User: The target is a STAS domain-containing protein from Adhaeribacter.

Target sequence: MEINTYLKQDHYLISISGDIDSDKLIYLNNNLDKCLEVSTPAILIDCNHLTHVCVAGLRSLLRYQKLFQNQNKVIVLFGLQPKLEAVFFETGLDRFISLASSYNQALNLIRRN

Starting antibody Fv, numbered sequentially along each chain: VH: EVKLLESGPGLVAPSESLSITCTISGFSLTKYDISWIRQPPGKGLEWLGVIRSDGKKYFNSLFKSRLSITRDNSKSQVFLEMDSLQTDDTAMYYCAKHEGKLLIVYWGQGTSVTVSS VL: EIVMTQSPKFMSTSIGDRVNITCKATQNVDFFVTWYQQKPGQSPQALIFLTFLNNTGVPARFTGSGSGTDFTLTINNVKSEDLADYFCLQVSRAPYTFGSGTKLEIK

Predicted starting complex, target first:
């Protein structure tokens, strides 16, 4: 699993590649902790190369969503592969975490006037 | 506005059958799952079963031999049927709308069923 | 079947108190726990989904925590309108099973 981060003017961009397995949770959480420390109003997660998320990884995303909501930050995941997107719909996670098909659509969601 | 309303017989004699209708509005049965849950007087809640948006049905194994769940999508109605009622089947019966498979979100007001001779 | 053991069965508290209600599962349910409030004469209302996430319109003084087998609903700054029964529900594996309930009374 590889995580790359990019600070933009109005959002913090995180690109996640590979599998989120249980042995990678510390690495994932350390990067999500940095998202809590940045001053941007939005966090965008690039999931185009994200291939798998274990149950504990989903739990981490939920916990951080609540923490971001407490900071009035918007989180958007974009580019989820069809199998992972289906997991979000089936569990009801899409009720709490915004999904977009592309980076441009994610930008449109955070830049609505 | 999401709404669910249960309608049932009120009083049923022992060994007879129960039929309850859940009438829904504000959403489509072809897109959302409906669970049936009951609550005996002064007791906790029991999940009875679910009809999925695709029409597949799953029942709690404790009740599976006595339960039937069906629907009429054109009338926006879901039906619960239970056979061979006994006095311990006395309960408030609810239908509830899911969001996704796992979130049971909106409940009807319930309908009271008493099994008594 | 997964049994959800809820405690306490009864609790009497004062306005302004903090209340903890626990659920313990006989098997790992990860984070797939929902909390419900049922006021007298009413149907259940969802408070917390997926262990952590407040349902729309639920005040922030309601919080959920836990994972695996141990789960807690916390009510901060209890108000008179919190007089209700509270239930947990696991949705990790069918049949879905509720906790036995906690009756919260206000002194």
């Amino acid at each position: 699993m590889e995580i790359n981060t990019y600070l933009k003017q109005d959002h913090y961009l995180i690109s996640i590649s590979g599998d989120i397995d249980s042995d990678k949770l510390i690495y994932l959480n350390n990067n999500l902790d940095k998202c809590l420390e940045v001053s941007t109003p939005a966090i965008l997660i690039d999931c185009n190369h994200l291939t798998h998320v274990c149950v504990a990884g989903l739990r981490s995303l939920l916990r951080y969503q609540k923490l971001f909501q407490n900071q009035n930050k918007v989180i958007v995941l974009f580019g989820l592969q069809p199998k992972l997107e289906a997991v979000f719909f089936e569990t009801g996670l899409d009720r709490f975490i915004s999904l977009a098909s592309s980076y441009n659509q994610a930008l449109n969601l955070i830049r609505r006037n | 506005e999401v709404k669910l309303l249960e309608s049932g017989p009120g009083l049923v004699a022992p060994s007879e059958s129960l039929s309850i209708t859940c009438t829904i509005s504000g959403f489509s049965l072809t897109k959302y799952d409906i669970s049936w849950i009951r609550q005996p007087p002064g007791k906790g809640l029991e999940w009875l079963g679910v009809i999925r948006s695709d029409g597949k049905k799953y029942f709690n194994s404790l009740f599976k031999s006595r339960l039937s769940i069906t629907r009429d999508n054109s009338k926006s109605q879901v039906f619960l049927e239970m056979d061979s009622l006994q006095t311990d089947d006395t309960a408030m019966y609810y239908c509830a709308k899911h969001e996704g498979k796992l979130l049971i979100v909106y409940w009807g007001q319930g309908t009271s069923v008493t099994v008594s001779s | 079947e997964i049994v959800m053991t809820q405690s306490p069965k009864f609790m009497s508290t004062s306005i302004g108190d903090r209340v903890n209600i626990t659920c313990k599962a006989t098997q790992n349910v990860d984070f797939f726990v929902t909390w419900y409030q049922q006021k007298p004469g009413q149907s259940p209302q969802a408070l917390i989904f997926l262990t952590f996430l407040n349902n729309t319109g639920v005040p922030a003084r309601f919080t959920g925590s836990g994972s695996g087998t141990d789960f807690t609903l916390t009510i901060n700054n209890v108000k008179s309108e919190d007089l209700a029964d509270y239930f947990c529900l696991q949705v990790s594996r069918a049949p879905y099973t509720f906790g036995s309930g906690t009756k919260l009374e206000i002194k």

Expert: Every structure and effect described here comes from a model's assessment of the interface, not from measurement.

User: The first mutant is light-chain F49W. This framework phenylalanine rests against target F96. What does tryptophan do there?

Expert: The mutant is predicted to bind worse than the starting design. No reliable pose emerges, so its contacts are unknown. The larger ring may be hard to fit beside target F96.

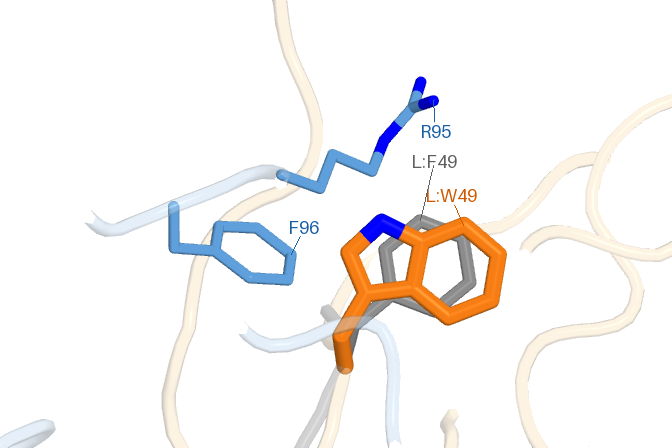
Light-chain F49W, with the old side chain in gray, the new one in orange, and target R95 and F96 in blue. Throughout, dashed lines are the polar contacts of just the one model drawn; the description keeps to bonds found in a majority of the models.

User: Light-chain F31, in CDR-L1, lies against target V55, L58, R59 and L62. What happens with F31G?

Expert: Predicted affinity falls sharply, and the model cannot place the mutant with confidence. Glycine has no side chain, so the likely cost is the loss of a ring covering a largely hydrophobic stretch of target helix.

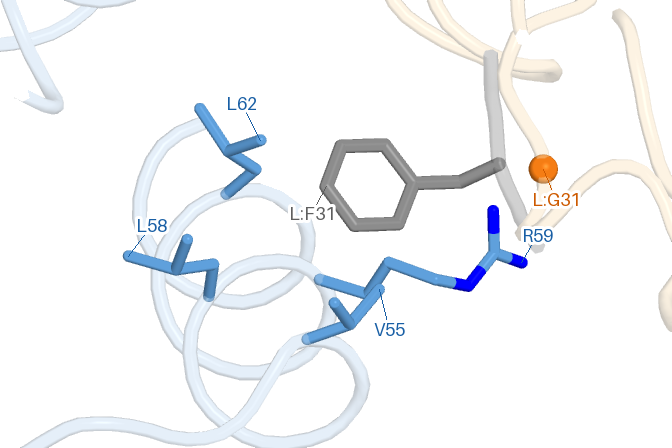
Light-chain F31G, shown with target V55, L58, R59 and L62.

User: In CDR-L2, light-chain N55 forms a hydrogen bond with target R95. How does N55S fare?

Expert: It is predicted to bind worse. Serine makes no consistent contact with the target. It can form hydrogen bonds too, but is probably too short to reach the arginine.

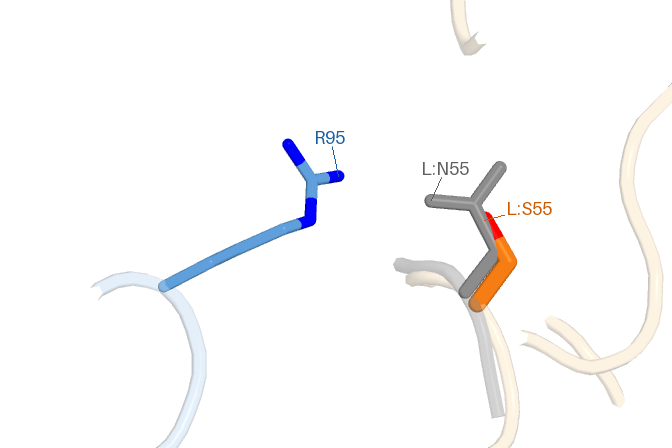
Light-chain N55S beside target R95.

User: Heavy-chain L102, in CDR-H3, touches target T91. What about L102K?

Expert: Predicted affinity rises, making this the best design so far. Lysine keeps the contact with target T91 and adds a backbone-to-backbone hydrogen bond with target E90, while heavy-chain L103 gains contact with target R95. A polar side chain may suit this spot near an acidic residue better than leucine does. The new bond uses main-chain atoms, so any part the side chain plays in it is indirect.

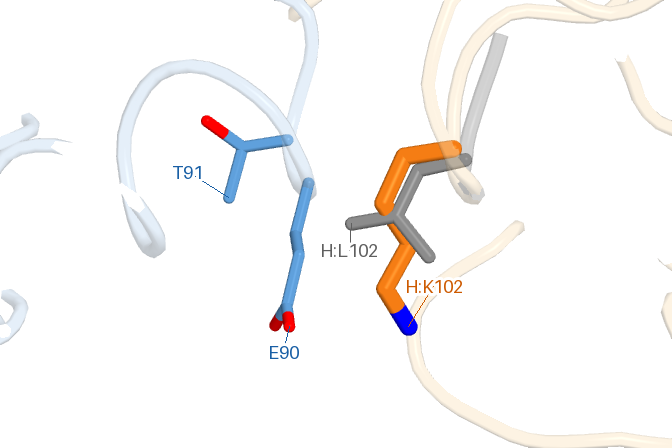
Heavy-chain L102K with target E90 and T91.

User: With L102K carried forward, the next substitution is light-chain F49Y, at the ring that meets target F96. What is the effect?

Expert: This mutant is predicted to bind worse. Tyrosine still meets target F96, and light-chain L50 now does too, but the salt bridge between heavy-chain E99 and target R95 disappears. Since tryptophan also loses ground, the site may have little room for anything larger than phenylalanine.

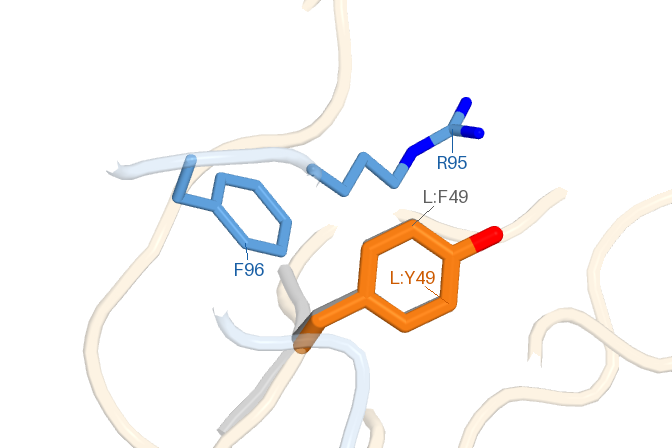
Light-chain F49Y near target R95 and F96.

User: Heavy-chain G100, in CDR-H3, only grazes target F89 and E90. What comes of G100L?

Expert: There is a large fall in predicted affinity, with no dependable pose from which to read contacts. The loop may need a backbone shape that glycine adopts easily, or there may be no space for leucine.

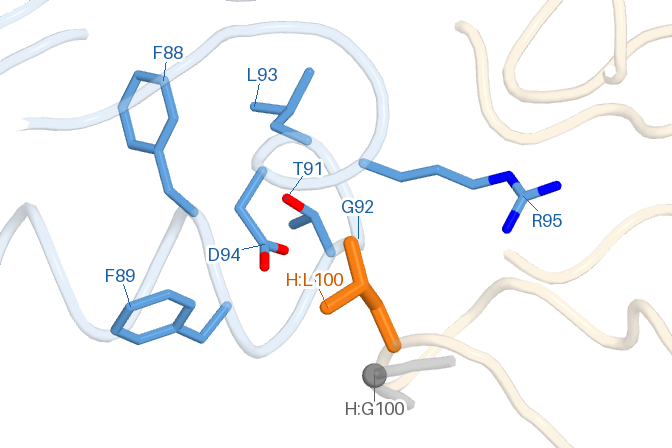
Heavy-chain G100L laid onto the earlier design's pose, with nearby target residues including F89, T91, G92 and D94.

User: Light-chain F52, in CDR-L2, leans on target R59. How does F52H compare?

Expert: Predicted binding is worse. Histidine has a backbone hydrogen bond with target K66, as phenylalanine does in the starting design, but no longer lies against target R59. The smaller, more polar ring probably offers a poorer surface for the long arginine side chain.

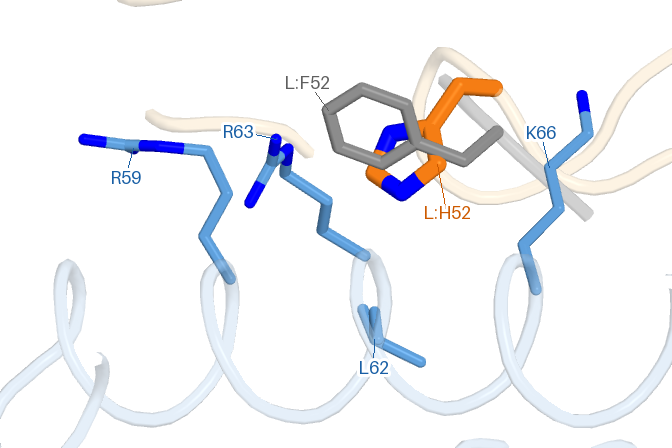
Light-chain F52H among target R59, L62, R63 and K66.

User: Next is light-chain F32Q in CDR-L1, where the phenylalanine contacts target T91. What does the model give?

Expert: The mutant is predicted to bind far worse. Glutamine hardly reaches target T91. A flexible amide seems a poor replacement for a broad ring that covers the threonine and may also support its own loop.

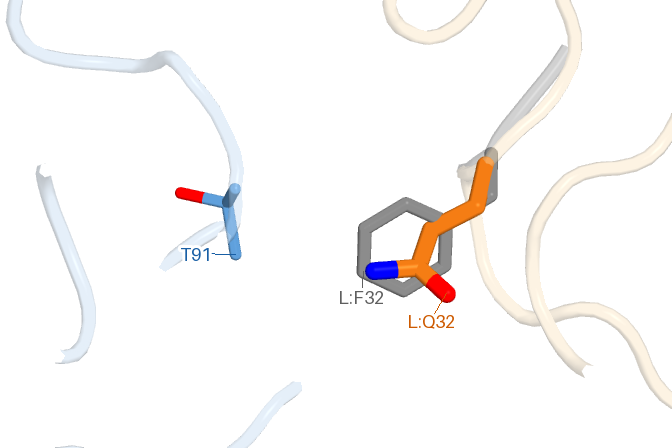
Light-chain F32Q next to target T91.

User: Light-chain L53, in CDR-L2, sits against target L62 and F96. What follows from L53F?

Expert: Predicted affinity falls. Phenylalanine keeps those partners and also reaches target Q65 and K66. Nearby, light-chain L50 picks up target F96, while light-chain F52 loses target R59. The rigid ring may displace its neighbors, so touching more of the target need not mean a better fit.

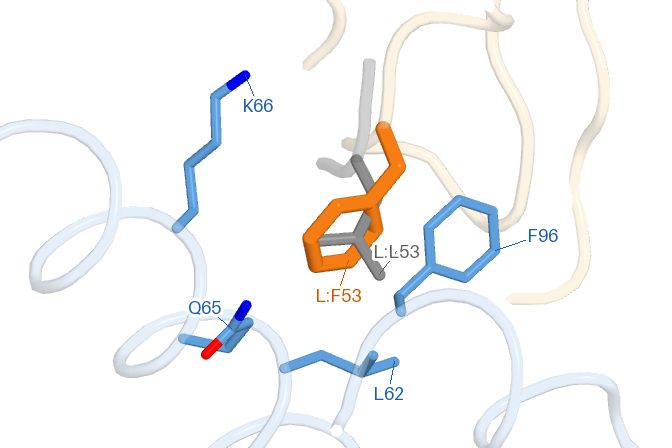
Light-chain L53F with target L62, Q65, K66 and F96.

User: Heavy-chain K102 touches target T91 and shares a backbone hydrogen bond with target E90. What does K102H change?

Expert: Predicted affinity stays about level, so lysine remains. Histidine rests against target E90 and T91 without the backbone bond. That bond therefore looks dispensable, and the advantage over leucine may lie in having a polar residue that can still lie along the target.

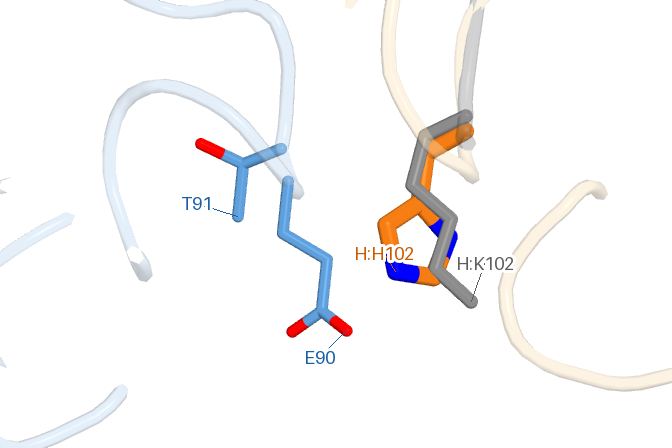
Heavy-chain K102H beside target E90 and T91.

User: In CDR-L1, light-chain D30 contacts target V55. How does D30F turn out?

Expert: It is predicted to bind worse. Phenylalanine touches the same valine and finds no new partner, so the contacts do not explain the loss. The position may be exposed to water, which would favor aspartate.

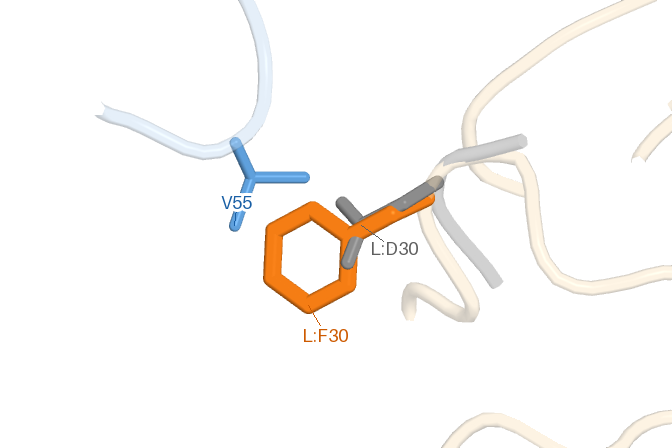
Light-chain D30F near target V55.

User: Light-chain F31 covers target V55, L58, R59 and L62. What is the result of F31Y?

Expert: Predicted affinity falls, although tyrosine covers the same residues. The contacts offer no clear cause, but a hydroxyl could be costly to bury on this patch. Together with the glycine result, this suggests a need for a ring that is wholly nonpolar.

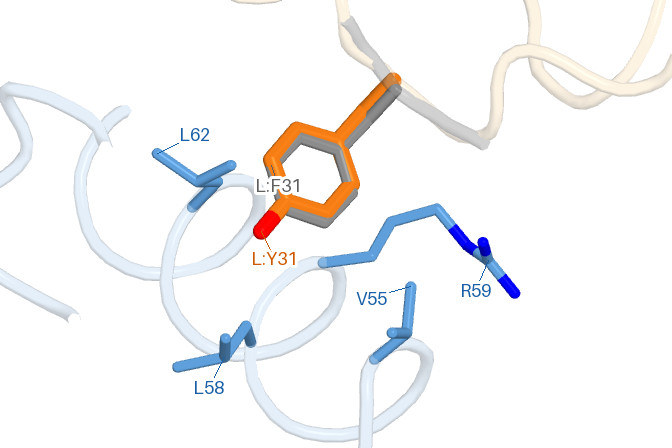
Light-chain F31Y against target V55, L58, R59 and L62.

User: Heavy-chain E99, in CDR-H3, lies against target R95 and forms a salt bridge with it. What happens with E99H?

Expert: This mutant is predicted to bind far better and becomes the best design so far. Histidine gives up the salt bridge but stays against target R95, adds contact with target G92 and D94, and hydrogen bonds to that aspartate. Glutamate is plausibly a mixed blessing here, attracted by the arginine but repelled by the aspartate next to it. Histidine removes that negative charge and can donate a hydrogen bond.

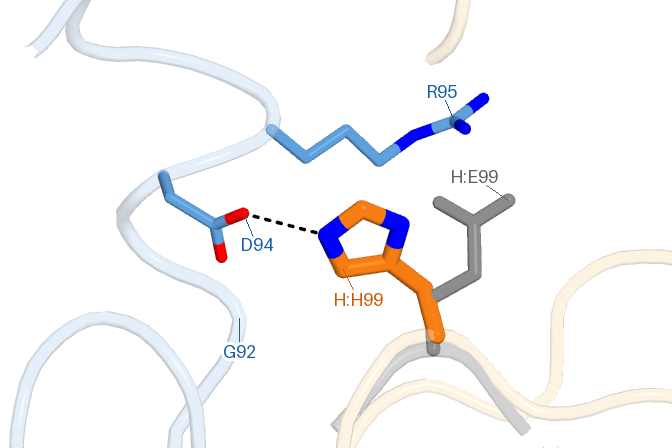
Heavy-chain E99H with target G92, D94 and R95.

User: The design now carries heavy-chain E99H and L102K. Light-chain L50, in CDR-L2, touches target L62 and L93. What about L50I?

Expert: Predicted binding gets worse. Isoleucine keeps target L93 but loses target L62. Also gone are the backbone bond from heavy-chain K102 to target E90, the hydrogen bond from light-chain N54 to target K66, and the contact of light-chain S67 with target R59. Branching closer to the backbone may alter how the loop sits.

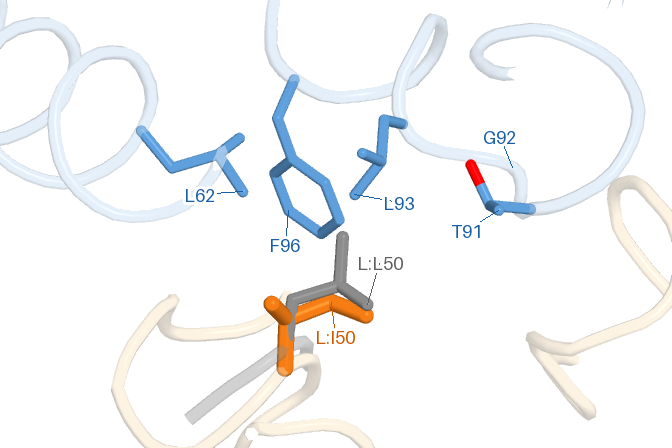
Light-chain L50I among target L62, T91, G92, L93 and F96.

User: Light-chain L53 now contacts target L62, K66 and F96. How does L53M do?

Expert: Predicted affinity rises, and this is now the best design so far. Methionine has the same partners, but its surroundings shift. Light-chain F31 gains target L93, light-chain F32 gains target V55, and light-chain L50 loses target L93. Heavy-chain H99 trades its packing against target G92 and D94 for target F89, while keeping its hydrogen bond. A flexible, unbranched chain may settle into this site more easily than leucine or phenylalanine.

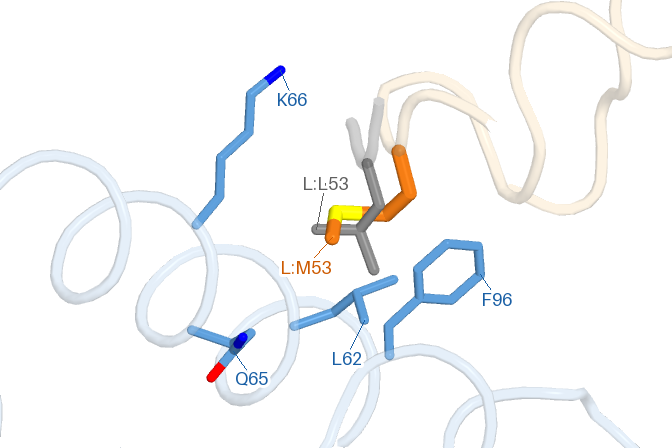
Light-chain L53M beside target L62, Q65, K66 and F96.

User: With L53M kept, light-chain L50 rests on target L62 and F96. What does L50I do in this setting?

Expert: Again the mutant is predicted to bind worse, though isoleucine keeps those contacts. Heavy-chain H99 shifts from target F89 back to target G92 and D94, light-chain F31 loses target L93, and light-chain F32 loses target V55. A loss in both settings suggests that leucine's shape helps seat the wider interface.

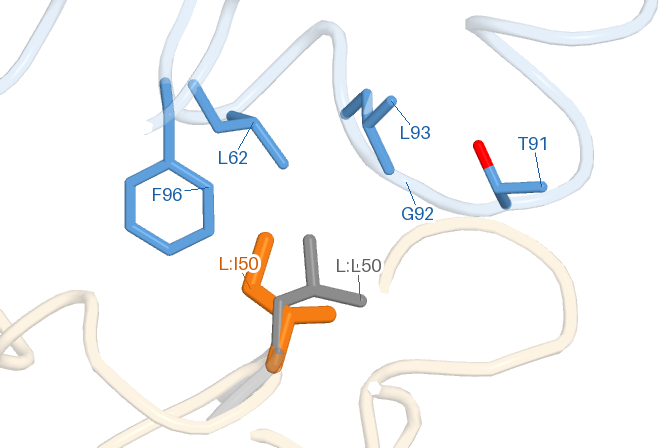
Light-chain L50I, shown with target L62, T91, G92, L93 and F96.

User: Heavy-chain K101, in CDR-H3, engages target E90 through packing, a salt bridge and a backbone hydrogen bond. What is the effect of K101P?

Expert: Predicted affinity is essentially unchanged, and lysine stays. Proline sits against target F89 and E90 with neither polar interaction. Heavy-chain K102 loses its backbone bond to target E90, heavy-chain H99 rests on target D94 instead of F89, and light-chain F32 loses target V55. Proline's packing and stiffness may offset these losses, or the polar links may contribute little.

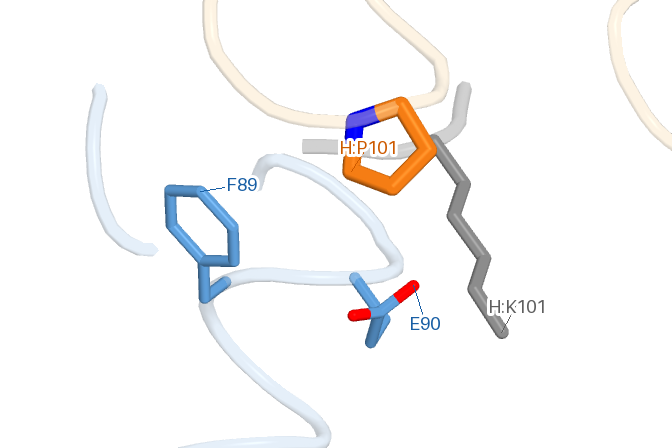
Heavy-chain K101P near target F89 and E90.

User: Light-chain F32 touches target V55 and T91. How does F32Y compare?

Expert: It is predicted to bind about as well, so phenylalanine is retained. Tyrosine makes the same contacts. Set beside the glutamine result, this suggests that the ring matters and that there is room for a hydroxyl.

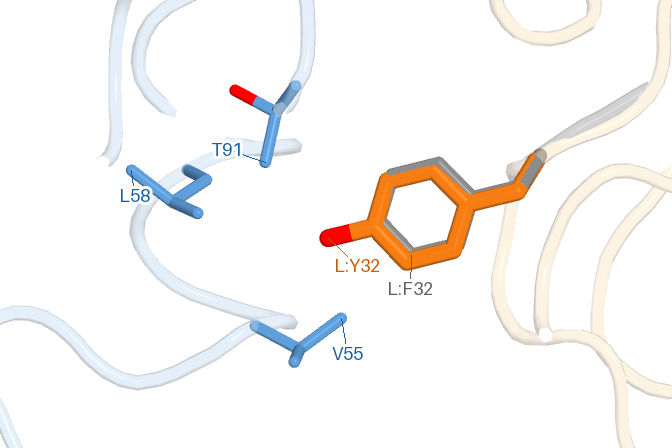
Light-chain F32Y with target V55, L58 and T91.

User: Which design is best overall?

Expert: It is the one combining heavy-chain E99H and L102K with light-chain L53M. It is predicted to bind far better than the starting design, and its interface is modelled with confidence.

Final sequences: VH: EVKLLESGPGLVAPSESLSITCTISGFSLTKYDISWIRQPPGKGLEWLGVIRSDGKKYFNSLFKSRLSITRDNSKSQVFLEMDSLQTDDTAMYYCAKHHGKKLIVYWGQGTSVTVSS VL: EIVMTQSPKFMSTSIGDRVNITCKATQNVDFFVTWYQQKPGQSPQALIFLTFMNNTGVPARFTGSGSGTDFTLTINNVKSEDLADYFCLQVSRAPYTFGSGTKLEIK

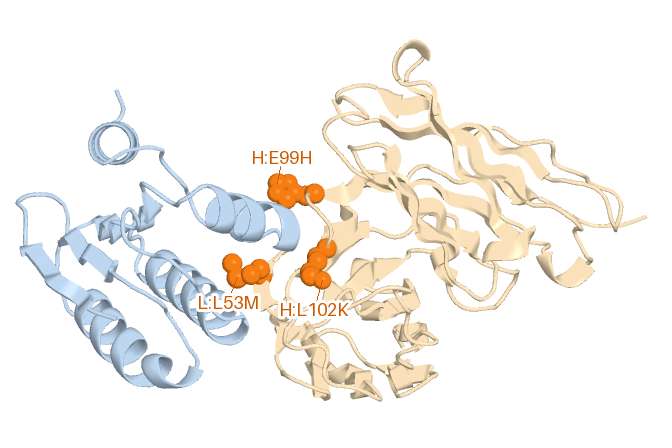
The whole final complex, with the target in pale blue, the binder in pale orange, and heavy-chain H99 and K102 and light-chain M53 as orange spheres.

User: What does this target want from a binder?

Expert: The predictions favor closely fitted hydrophobic side chains over the target's helical surface from V55 to K66 and around T91 to F96. Light-chain F31 and F32 appear central, since replacing either ring with a nonaromatic residue brings a large predicted loss. Tyrosine is tolerated at light-chain position 32, but phenylalanine is preferred at 31, 49 and 52. Among the residues tried, light-chain position 50 favors leucine and 53 favors flexible methionine.

Along target F89 to R95, the predictions favor a largely polar CDR-H3. Histidine at heavy-chain position 99, hydrogen bonded to target D94, gives the largest gain. Heavy-chain position 100 favors glycine, 101 accepts lysine or proline, and 102 does well with lysine or histidine. Light-chain N55 is worth keeping for its reach to target R95.

The predictions argue against glutamate at heavy-chain position 99 and bulk at 100. On the light chain, they argue against enlarging F49, placing isoleucine at 50, or adding phenylalanine at 30 or 53, even where the contacts seem to hold or grow.